Biochemist: The target is glutathione-specific gamma-glutamylcyclotransferase from Perkinsus.

Target sequence: MGYSDTNYVFAYASLMWDGPSMAGIVRTIPATLKGYSREMCIKSYVYRGTRENPGLCMGLKHSPGGHCDGMVLEMDREQMKDTLRRIDQRELVMGAYTREEVVVRTVDGQELLCYTYVVNEAADNYTGEISEDEKIRLICTGVGQKGPSIDYLVNLVMQLEEMGLDPGHLAPLLRRCREKLARGPAH

Starting minibinder: MDELEEFFSKMSLEELIELQQEVFDSEDFDKIPQEVVILLAREILEKADDGDLEAFLDDPEPN

Backbone model:
């Protein structure tokens, strides 16, 4: 796992709200990654569900013509080895992601080479291709140590909107989840 | 990787979790192939039940 000559990590989900306060992160910069999109496609067995009734967490997938708005986390170069190790431990511990290198464009027009964490489609906790209705079911029924799976999606959409970023397809997904919960359990 | 998969499959869950922690704590972590890290995670997930996962993943929520 050779490291490239970059001290940037592109965050697109929980690292957007946990990353800015991590030791060794010195700056955050809003940015867009082209050619990828977010998808609720990683099963959550502990935080937002159980193994028997999982919730869903976010993955980043190749998506030609798509984009993903997020944030660059700038690591202090003197602490970079330790900081990246901690992020890798957080992101690689369950095998759901692979660390890859991508180029993002910051809101001020810079192009930066960044590490990011892309779905490992061979992972046991990757959903595979499942229907939108099945995603909605998992989001609406999963509950784990950090609460309901839908709250993860609510928090992500709220954070993107507060930053002036585009939640994209997550907004209609959340709306459909809320509509399902308002109707009550399916019979 | 077949040989490594066989090696990990013979280890107990406790041994795998200890090894994973040693890998993440290694001064040479940046030299460990990412495939090894991913395979180790897969073997742990295959052996762990819900109670094991709750104890093991008592850290910040991954992405």
């Amino acid at each position: 796992m050779g490291y490239s000559d970059t001290n940037y990590v592109f965050a697109y989900a929980s690292l957007m709200w946990d990353g800015p306060s991590m030791a060794g992160i010195v700056r955050t910069i809003p940015a867009t990654l082209k050619g990828y999109s977010r998808e609720m496609c990683i099963k959550s067995y502990v935080y937002r569900g159980t193994r028997e009734n999982p919730g869903l967490c976010m993955g980043l997938k190749h998506s030609p013509g798509g984009h993903c708005d997020g944030m660059v986390l700038e690591m202090d170069r003197e602490q970079m080895k330790d900081t990246l190790r901690r992020i890798d431990q957080r992101e690689l511990v369950m095998g759901a992601y692979t660390r890859e290198e991508v180029v993002v464009r910051t809101v001020d027009g810079q192009e930066l080479l960044c590490y990011t964490y892309v779905v490992n489609e061979a992972a046991d906790n990757y959903t595979g291709e499942i229907s939108e209705d099945e995603k909605i079911r998992l989001i609406c029924t999963g509950v784990g140590q950090k609460g309901p799976s839908i709250d993860y999606l609510v928090n992500l959409v709220m954070q993107l909107e507060e930053m002036g970023l585009d939640p994209g397809h997550l907004a209609p997904l959340l709306r459909r989840c809320r509509e399902k919960l308002a109707r009550g359990p399916a019979h | 990787m077949d040989e490594l998969e066989e090696f990990f499959s013979k280890m107990s869950l406790e041994e795998l979790i200890e090894l994973q922690q040693e890998v993440f704590d290694s001064e040479d972590f940046d030299k460990i192939p990412q495939e090894v890290v991913i395979l180790l995670a897969r073997e742990i997930l295959e052996k762990a039940d819900d109670g094991d996962l709750e104890a093991f993943l008592d850290d910040p929520e991954p992405n």

Structural biologist: Every structure and binding outcome here is computed by a model rather than measured.

Biochemist: Is D25R+I38W in the binder worth making?

Structural biologist: Not for binding; little change is expected, so the starting design stays. Position 25 only grazes target R85 with either charge. W38, in helix 3, keeps isoleucine's contact with target T98 and reaches N120, while binder D30 trades its salt bridge to target K81 for one to R99.

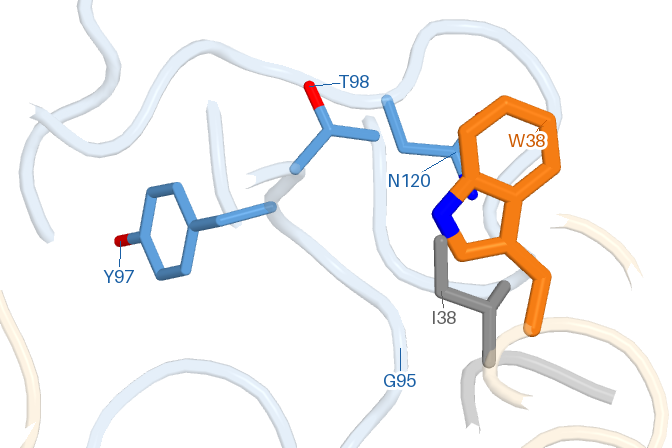
I38W near target T98 and N120, with the old side chain gray, the new one orange and target residues blue. The close-ups each come from a single predicted structure, whose polar contacts are dashed; the text follows the consensus of the predictions, so the two can differ.

Biochemist: What does D50Q do to binding?

Structural biologist: Predicted binding strengthens, making this the best design so far. In helix 4, aspartate hydrogen-bonds to the backbone of target R51. Glutamine keeps that bond, adds one to the target's Y45 backbone and rests against its T50. The likely advantage is a longer side chain whose amide can donate hydrogen bonds.

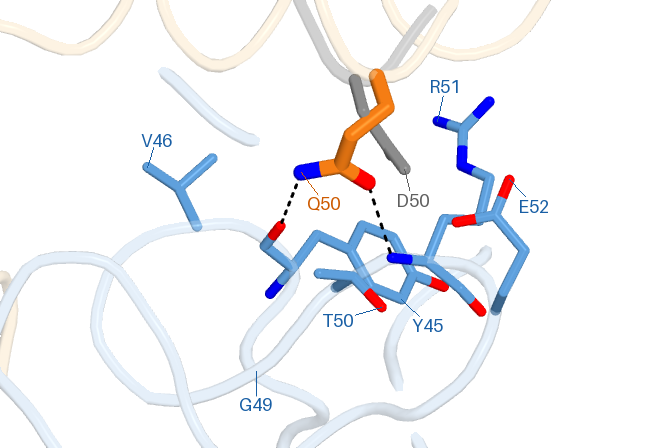
D50Q beside target Y45, T50 and R51.

Biochemist: F29Y+D59G: keep or toss?

Structural biologist: Keep both; modelled binding improves. Loop residue F29 touches target M1 and D88, whereas tyrosine lies against target Y3, R85 and D88, its hydroxyl bonding to D88. G59 preserves a backbone hydrogen bond to target Y47 and may let the binder's tail bend more easily. Either mutation could be responsible.

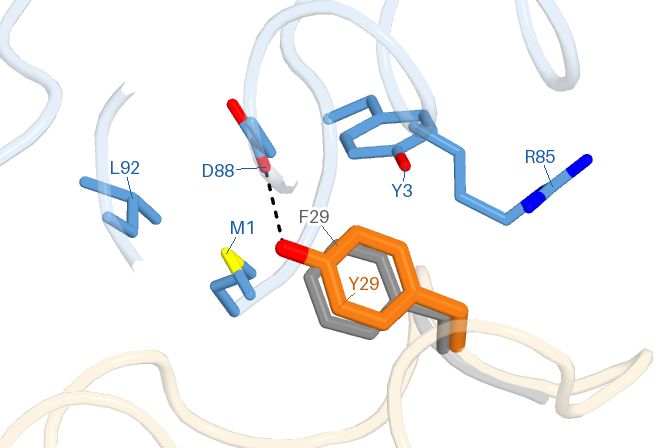
F29Y among target Y3, R85 and D88.

Biochemist: Would F24L+D30A+A48G be worthwhile?

Structural biologist: Probably not; binding is predicted to fall. In helix 2, L24 still meets target Q89 but loses the D88 contact and a backbone bond to R85. A30 cannot form the salt bridge to target K81, and G48 loses a backbone bond to target R51. These losses come together, so their costs can't be separated.

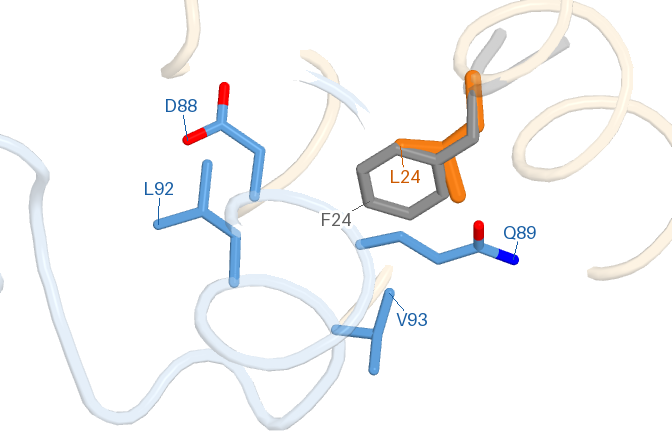
F24L near target D88, Q89 and V93.

Biochemist: What consequence does D25A have?

Structural biologist: Essentially none for predicted binding, so D25 stays. Both side chains merely brush target R85, which suggests this helix 2 position contributes little.

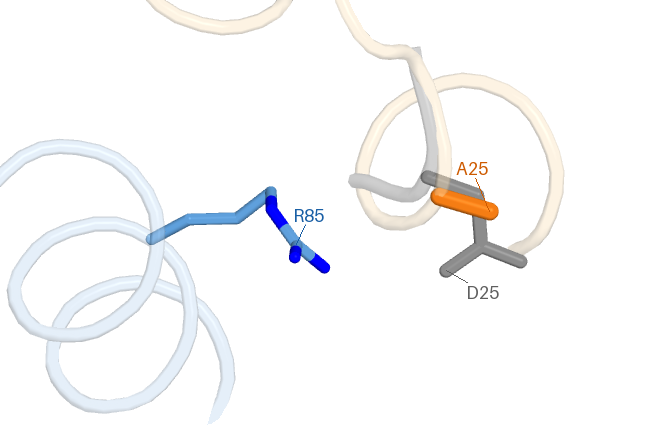
D25A beside target R85.

Biochemist: Keep or toss A48S+L53K+L57H?

Structural biologist: Toss; computed binding worsens. S48 loses the backbone bond to target R51, and K53 gives up leucine's contact with target Y45. H57 makes a backbone bond to target Y47 but no longer covers V46 and M94. That largely nonpolar target surface plausibly suits leucines better than polar side chains.

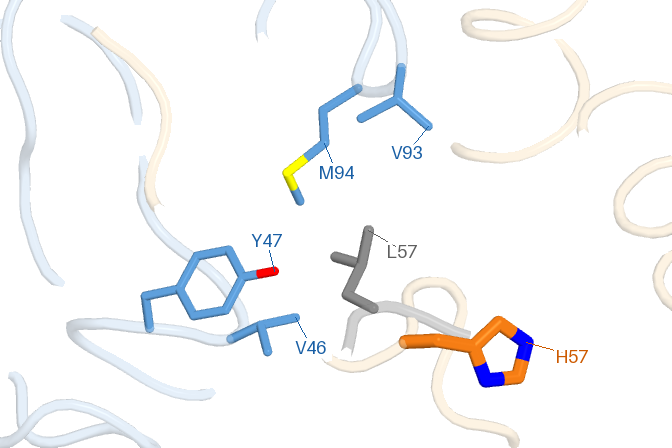
L57H near target V46, Y47 and M94.

Biochemist: Is there anything to gain from I32V+I38L+F56Y?

Structural biologist: No real change in binding is expected, so none is kept. V32 loses a marginal contact with target M1, position 38 shifts from target T98 to G95, and Y56 sits on target V93 as phenylalanine does. All are chemically conservative swaps.

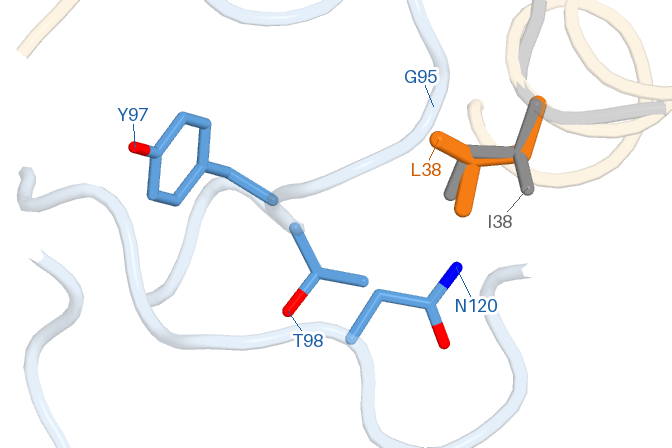
I38L near target G95 and T98.

Biochemist: How does Q20M+N63Q affect binding?

Structural biologist: It becomes stronger in the prediction, and both carry forward. M20 replaces a hydrogen bond to the backbone of target V93 with nonpolar packing there. At the binder's C-terminus, asparagine's side chain bonds to target Y12, E91 and the S14 backbone. The longer glutamine instead bonds to the target backbone at Y12 and A13 and touches L15, while its own backbone bonds persist. Neither mutation can take sole credit.

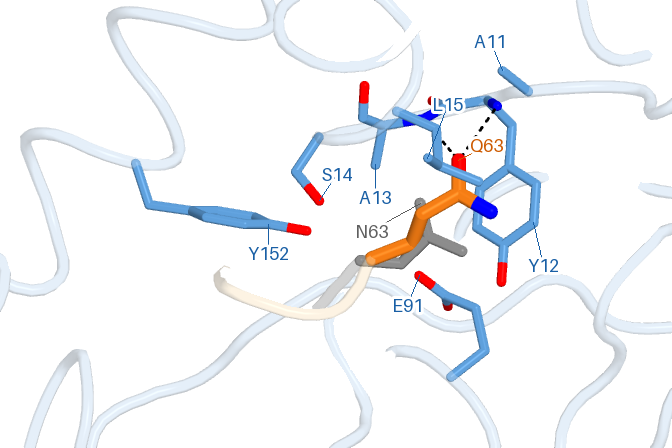
N63Q among target Y12, A13, L15 and E91.

Biochemist: D25E+I38L+F56A: keep or toss, for binding?

Structural biologist: Either; predicted binding is about the same, and the best design so far stands. Position 25 stays clear of the target, and L38 again moves from target T98 to G95. A56 loses the ring's contact with target V93 while binder F24 gains one, perhaps compensating.

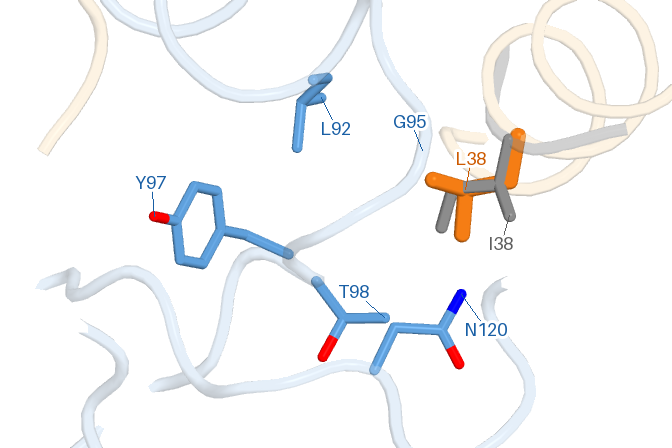
I38L with target L92, G95 and T98.

Biochemist: Is Q50V+E54A+F56A worth it?

Structural biologist: Probably not; a large drop in binding is predicted. V50 touches target Y45 and R51, but its side chain cannot hydrogen-bond to their backbones. A54 keeps target V46 but loses Q145, and A56 leaves target V93. F56A is tolerated in the previous mutant, so I suspect the other two, or the cumulative trimming of helix 4.

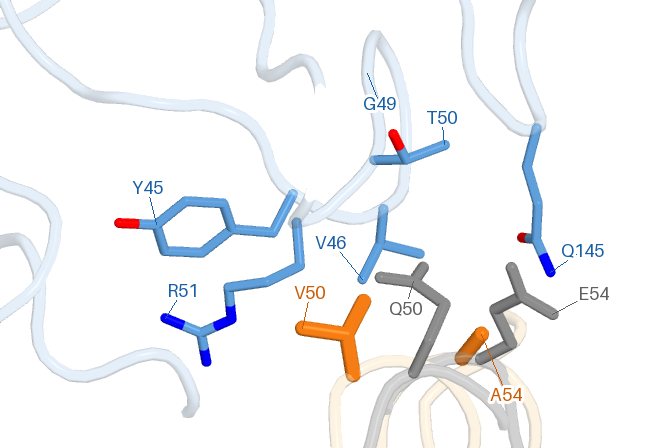
Q50V and E54A near target Y45, V46, R51 and Q145.

Biochemist: What happens with M20Q+Q50N?

Structural biologist: Modelled binding weakens, so neither is kept. Q20 exchanges packing against target V93 for the original hydrogen bond. N50 retains glutamine's bonds to the target's Y45 and R51 backbones. Losing methionine or shortening the amide could matter, but the contacts don't settle which.

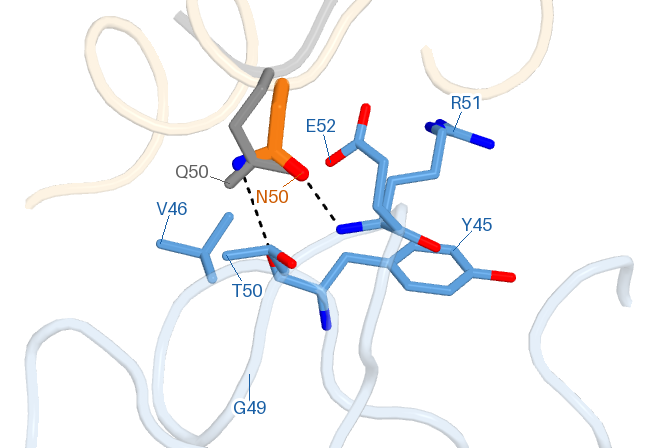
Q50N beside target Y45, T50 and R51.

Biochemist: Should I38L+L45V+P60Q stay or go?

Structural biologist: Stay; predicted binding improves, giving a new best design so far. L38 swaps target T98 for G95. In helix 3, the smaller V45 keeps its backbone bond to target R51 and contact with M94, exchanging target Y45 for D124. Where proline only skims target Y47 and R90, Q60 makes a backbone bond to the first and leans on the second, perhaps because the tail is freer. Earlier mutants containing I38L show no gain, which hints at the other two.

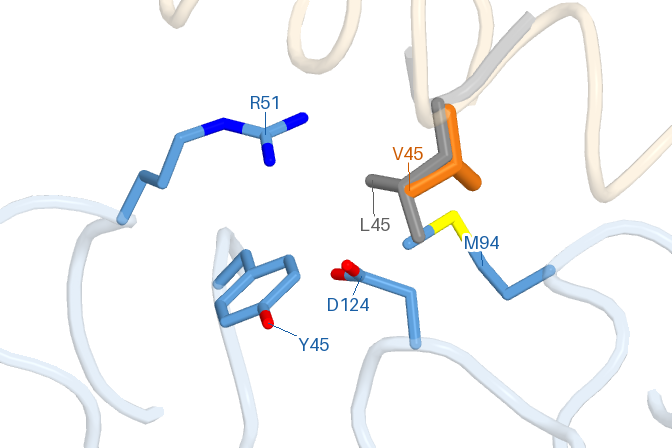
L45V among target Y45, R51, M94 and D124.

Biochemist: How about V37F+Q63L? Worth making?

Structural biologist: Probably not; binding is predicted to fall sharply. Position 37 leaves target L92 for M1. L63 has no stable contact, forfeiting the hydrogen-bond network with target Y12, A13, S14, M58, E91 and Y152. Leucine seems ill suited to that polar site, though the bulkier F37 may also shift the binder.

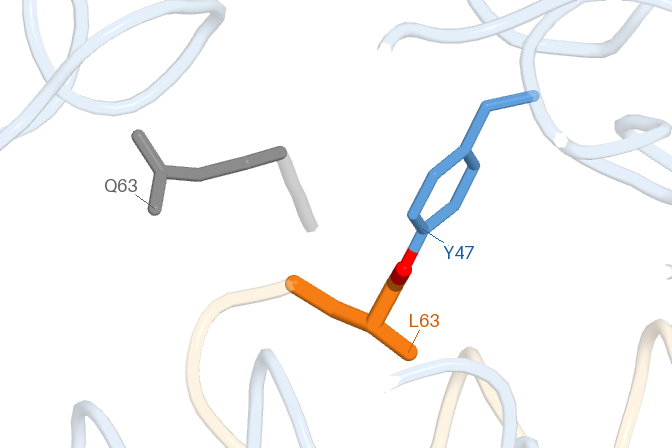
Q63L with target Y47, the earlier binder superposed on the mutant's pose.

Biochemist: What is the effect of V37A+A48R+Q63T?

Structural biologist: Computed binding becomes much weaker, so these are dropped. A37 no longer reaches target L92, and binder R48 loses alanine's backbone bond to target R51. T63 stays in place through its backbone but lacks glutamine's side-chain bonds to target Y12 and A13, possibly for want of reach. Any of the three could contribute.

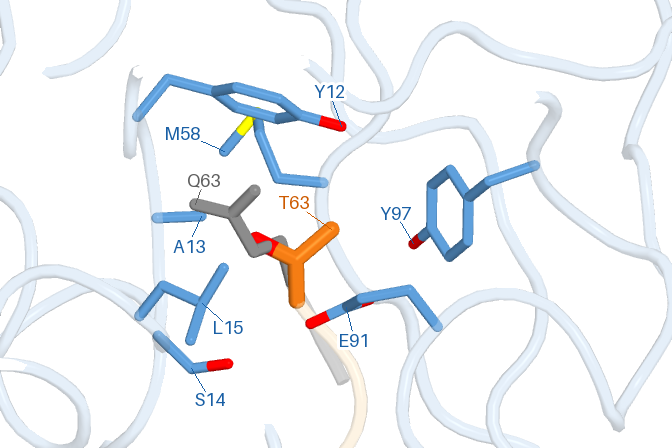
Q63T among target Y12, A13, S14 and E91.

Biochemist: D30S: keep or toss?

Structural biologist: Either; binding is expected to be about the same, so D30 remains. Serine keeps the contact with target Y3 and loses the salt bridge to target K81, suggesting that this charge pair adds little.

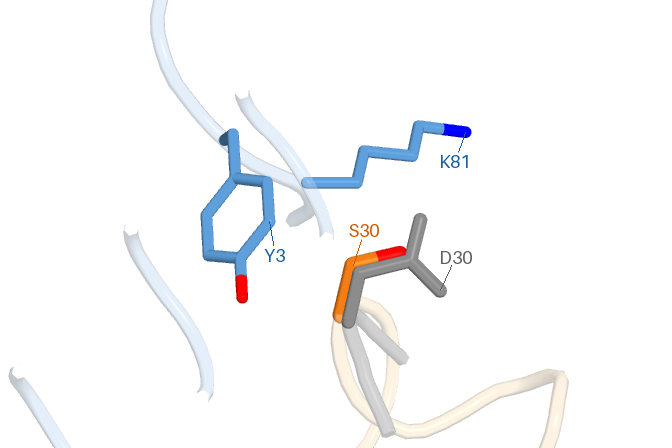
D30S near target Y3 and K81.

Biochemist: Would L53A be worth making?

Structural biologist: Probably not; predicted binding falls. Leucine extends from helix 4 onto target Y45 and M94, whereas alanine hardly reaches the surface. Binder A48 and Q50 also lose their hydrogen bonds to target R51, so leucine's nonpolar bulk may both cover this patch and steady its neighbors.

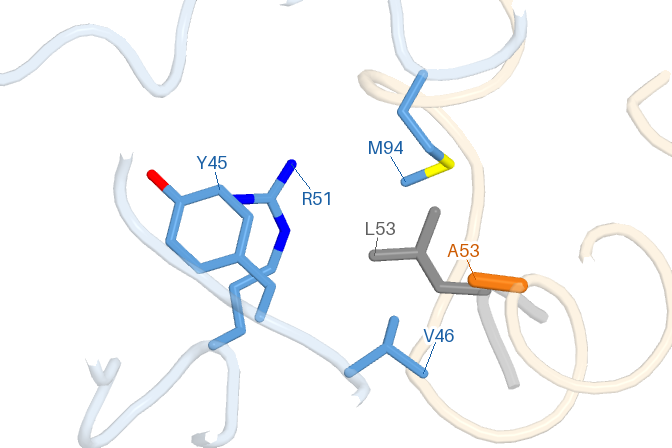
L53A near target Y45, R51 and M94.

Biochemist: What does D30S+Q50E do?

Structural biologist: Binding weakens in the model, so the pair is discarded. S30 again loses target K81, but that is harmless alone, which points to Q50E. Glutamate keeps the bond to the target's R51 backbone and loses the one to Y45. It has glutamine's length without its hydrogen-bond donor, supporting a role for the amide.

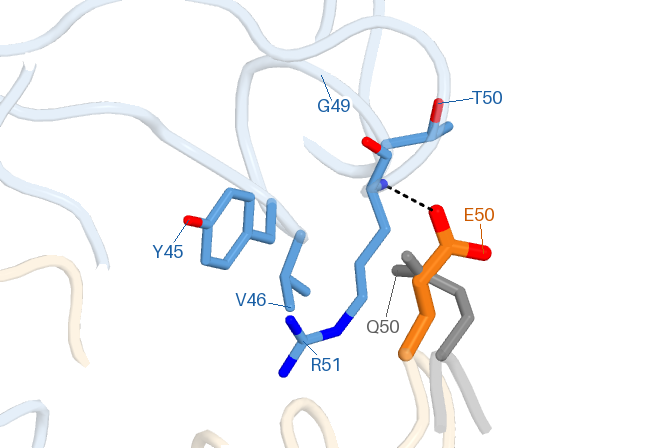
Q50E beside target Y45, T50 and R51.

Biochemist: Keep or toss L38F+G59A?

Structural biologist: Toss; predicted binding worsens. F38 keeps target G95 and adds N120 and A122, but A59 loses glycine's backbone bonds to target Y47 and K146. The tail may favor glycine's flexibility, or the larger ring may disturb how helix 3 sits.

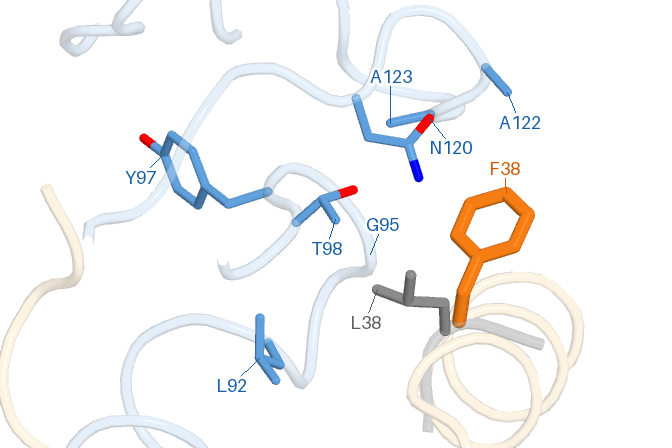
L38F near target G95, N120 and A122.

Biochemist: Which design is best overall?

Structural biologist: The one carrying Q20M+F29Y+I38L+L45V+D50Q+D59G+P60Q+N63Q, which is predicted to bind far better than the start, with a confidently modelled interface.

Its sequence: MDELEEFFSKMSLEELIELMQEVFDSEDYDKIPQEVVLLLAREIVEKADQGDLEAFLDGQEPQ

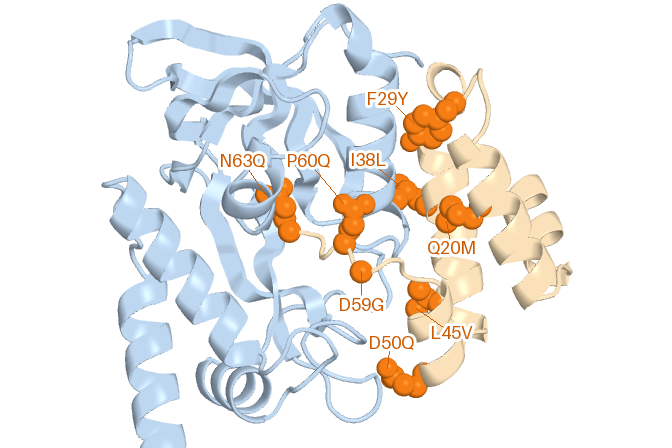
The final complex, with the target pale blue, the binder pale orange and side chains that differ from the start as orange spheres.

Biochemist: So what does this target want from a binder?

Structural biologist: The predictions most clearly favor two features of helix 4: glutamine at 50, bonding to the target's Y45 and R51 backbones, and leucine at 53, covering target Y45 and M94.

The other preferences rest on combined mutations. They favor a tail with G59 and Q60 making backbone bonds to target Y47, and Q63 reaching the target backbone at Y12 and A13. Between them, binder E61 forms a salt bridge with target R48, though no mutant tests it. Nonpolar side chains at binder 20, 37, 45 and 57 suit the target's L92, V93 and M94, while aromatic F24 and Y29 lie against target D88.

The predictions argue against an acid or valine at 50, alanine or lysine at 53, and leucine or threonine at 63 combined with resizing V37. Binder positions 25 and 30 look tolerant, and extra bulk at 38 adds contacts with no predicted gain in the mutants that carry it.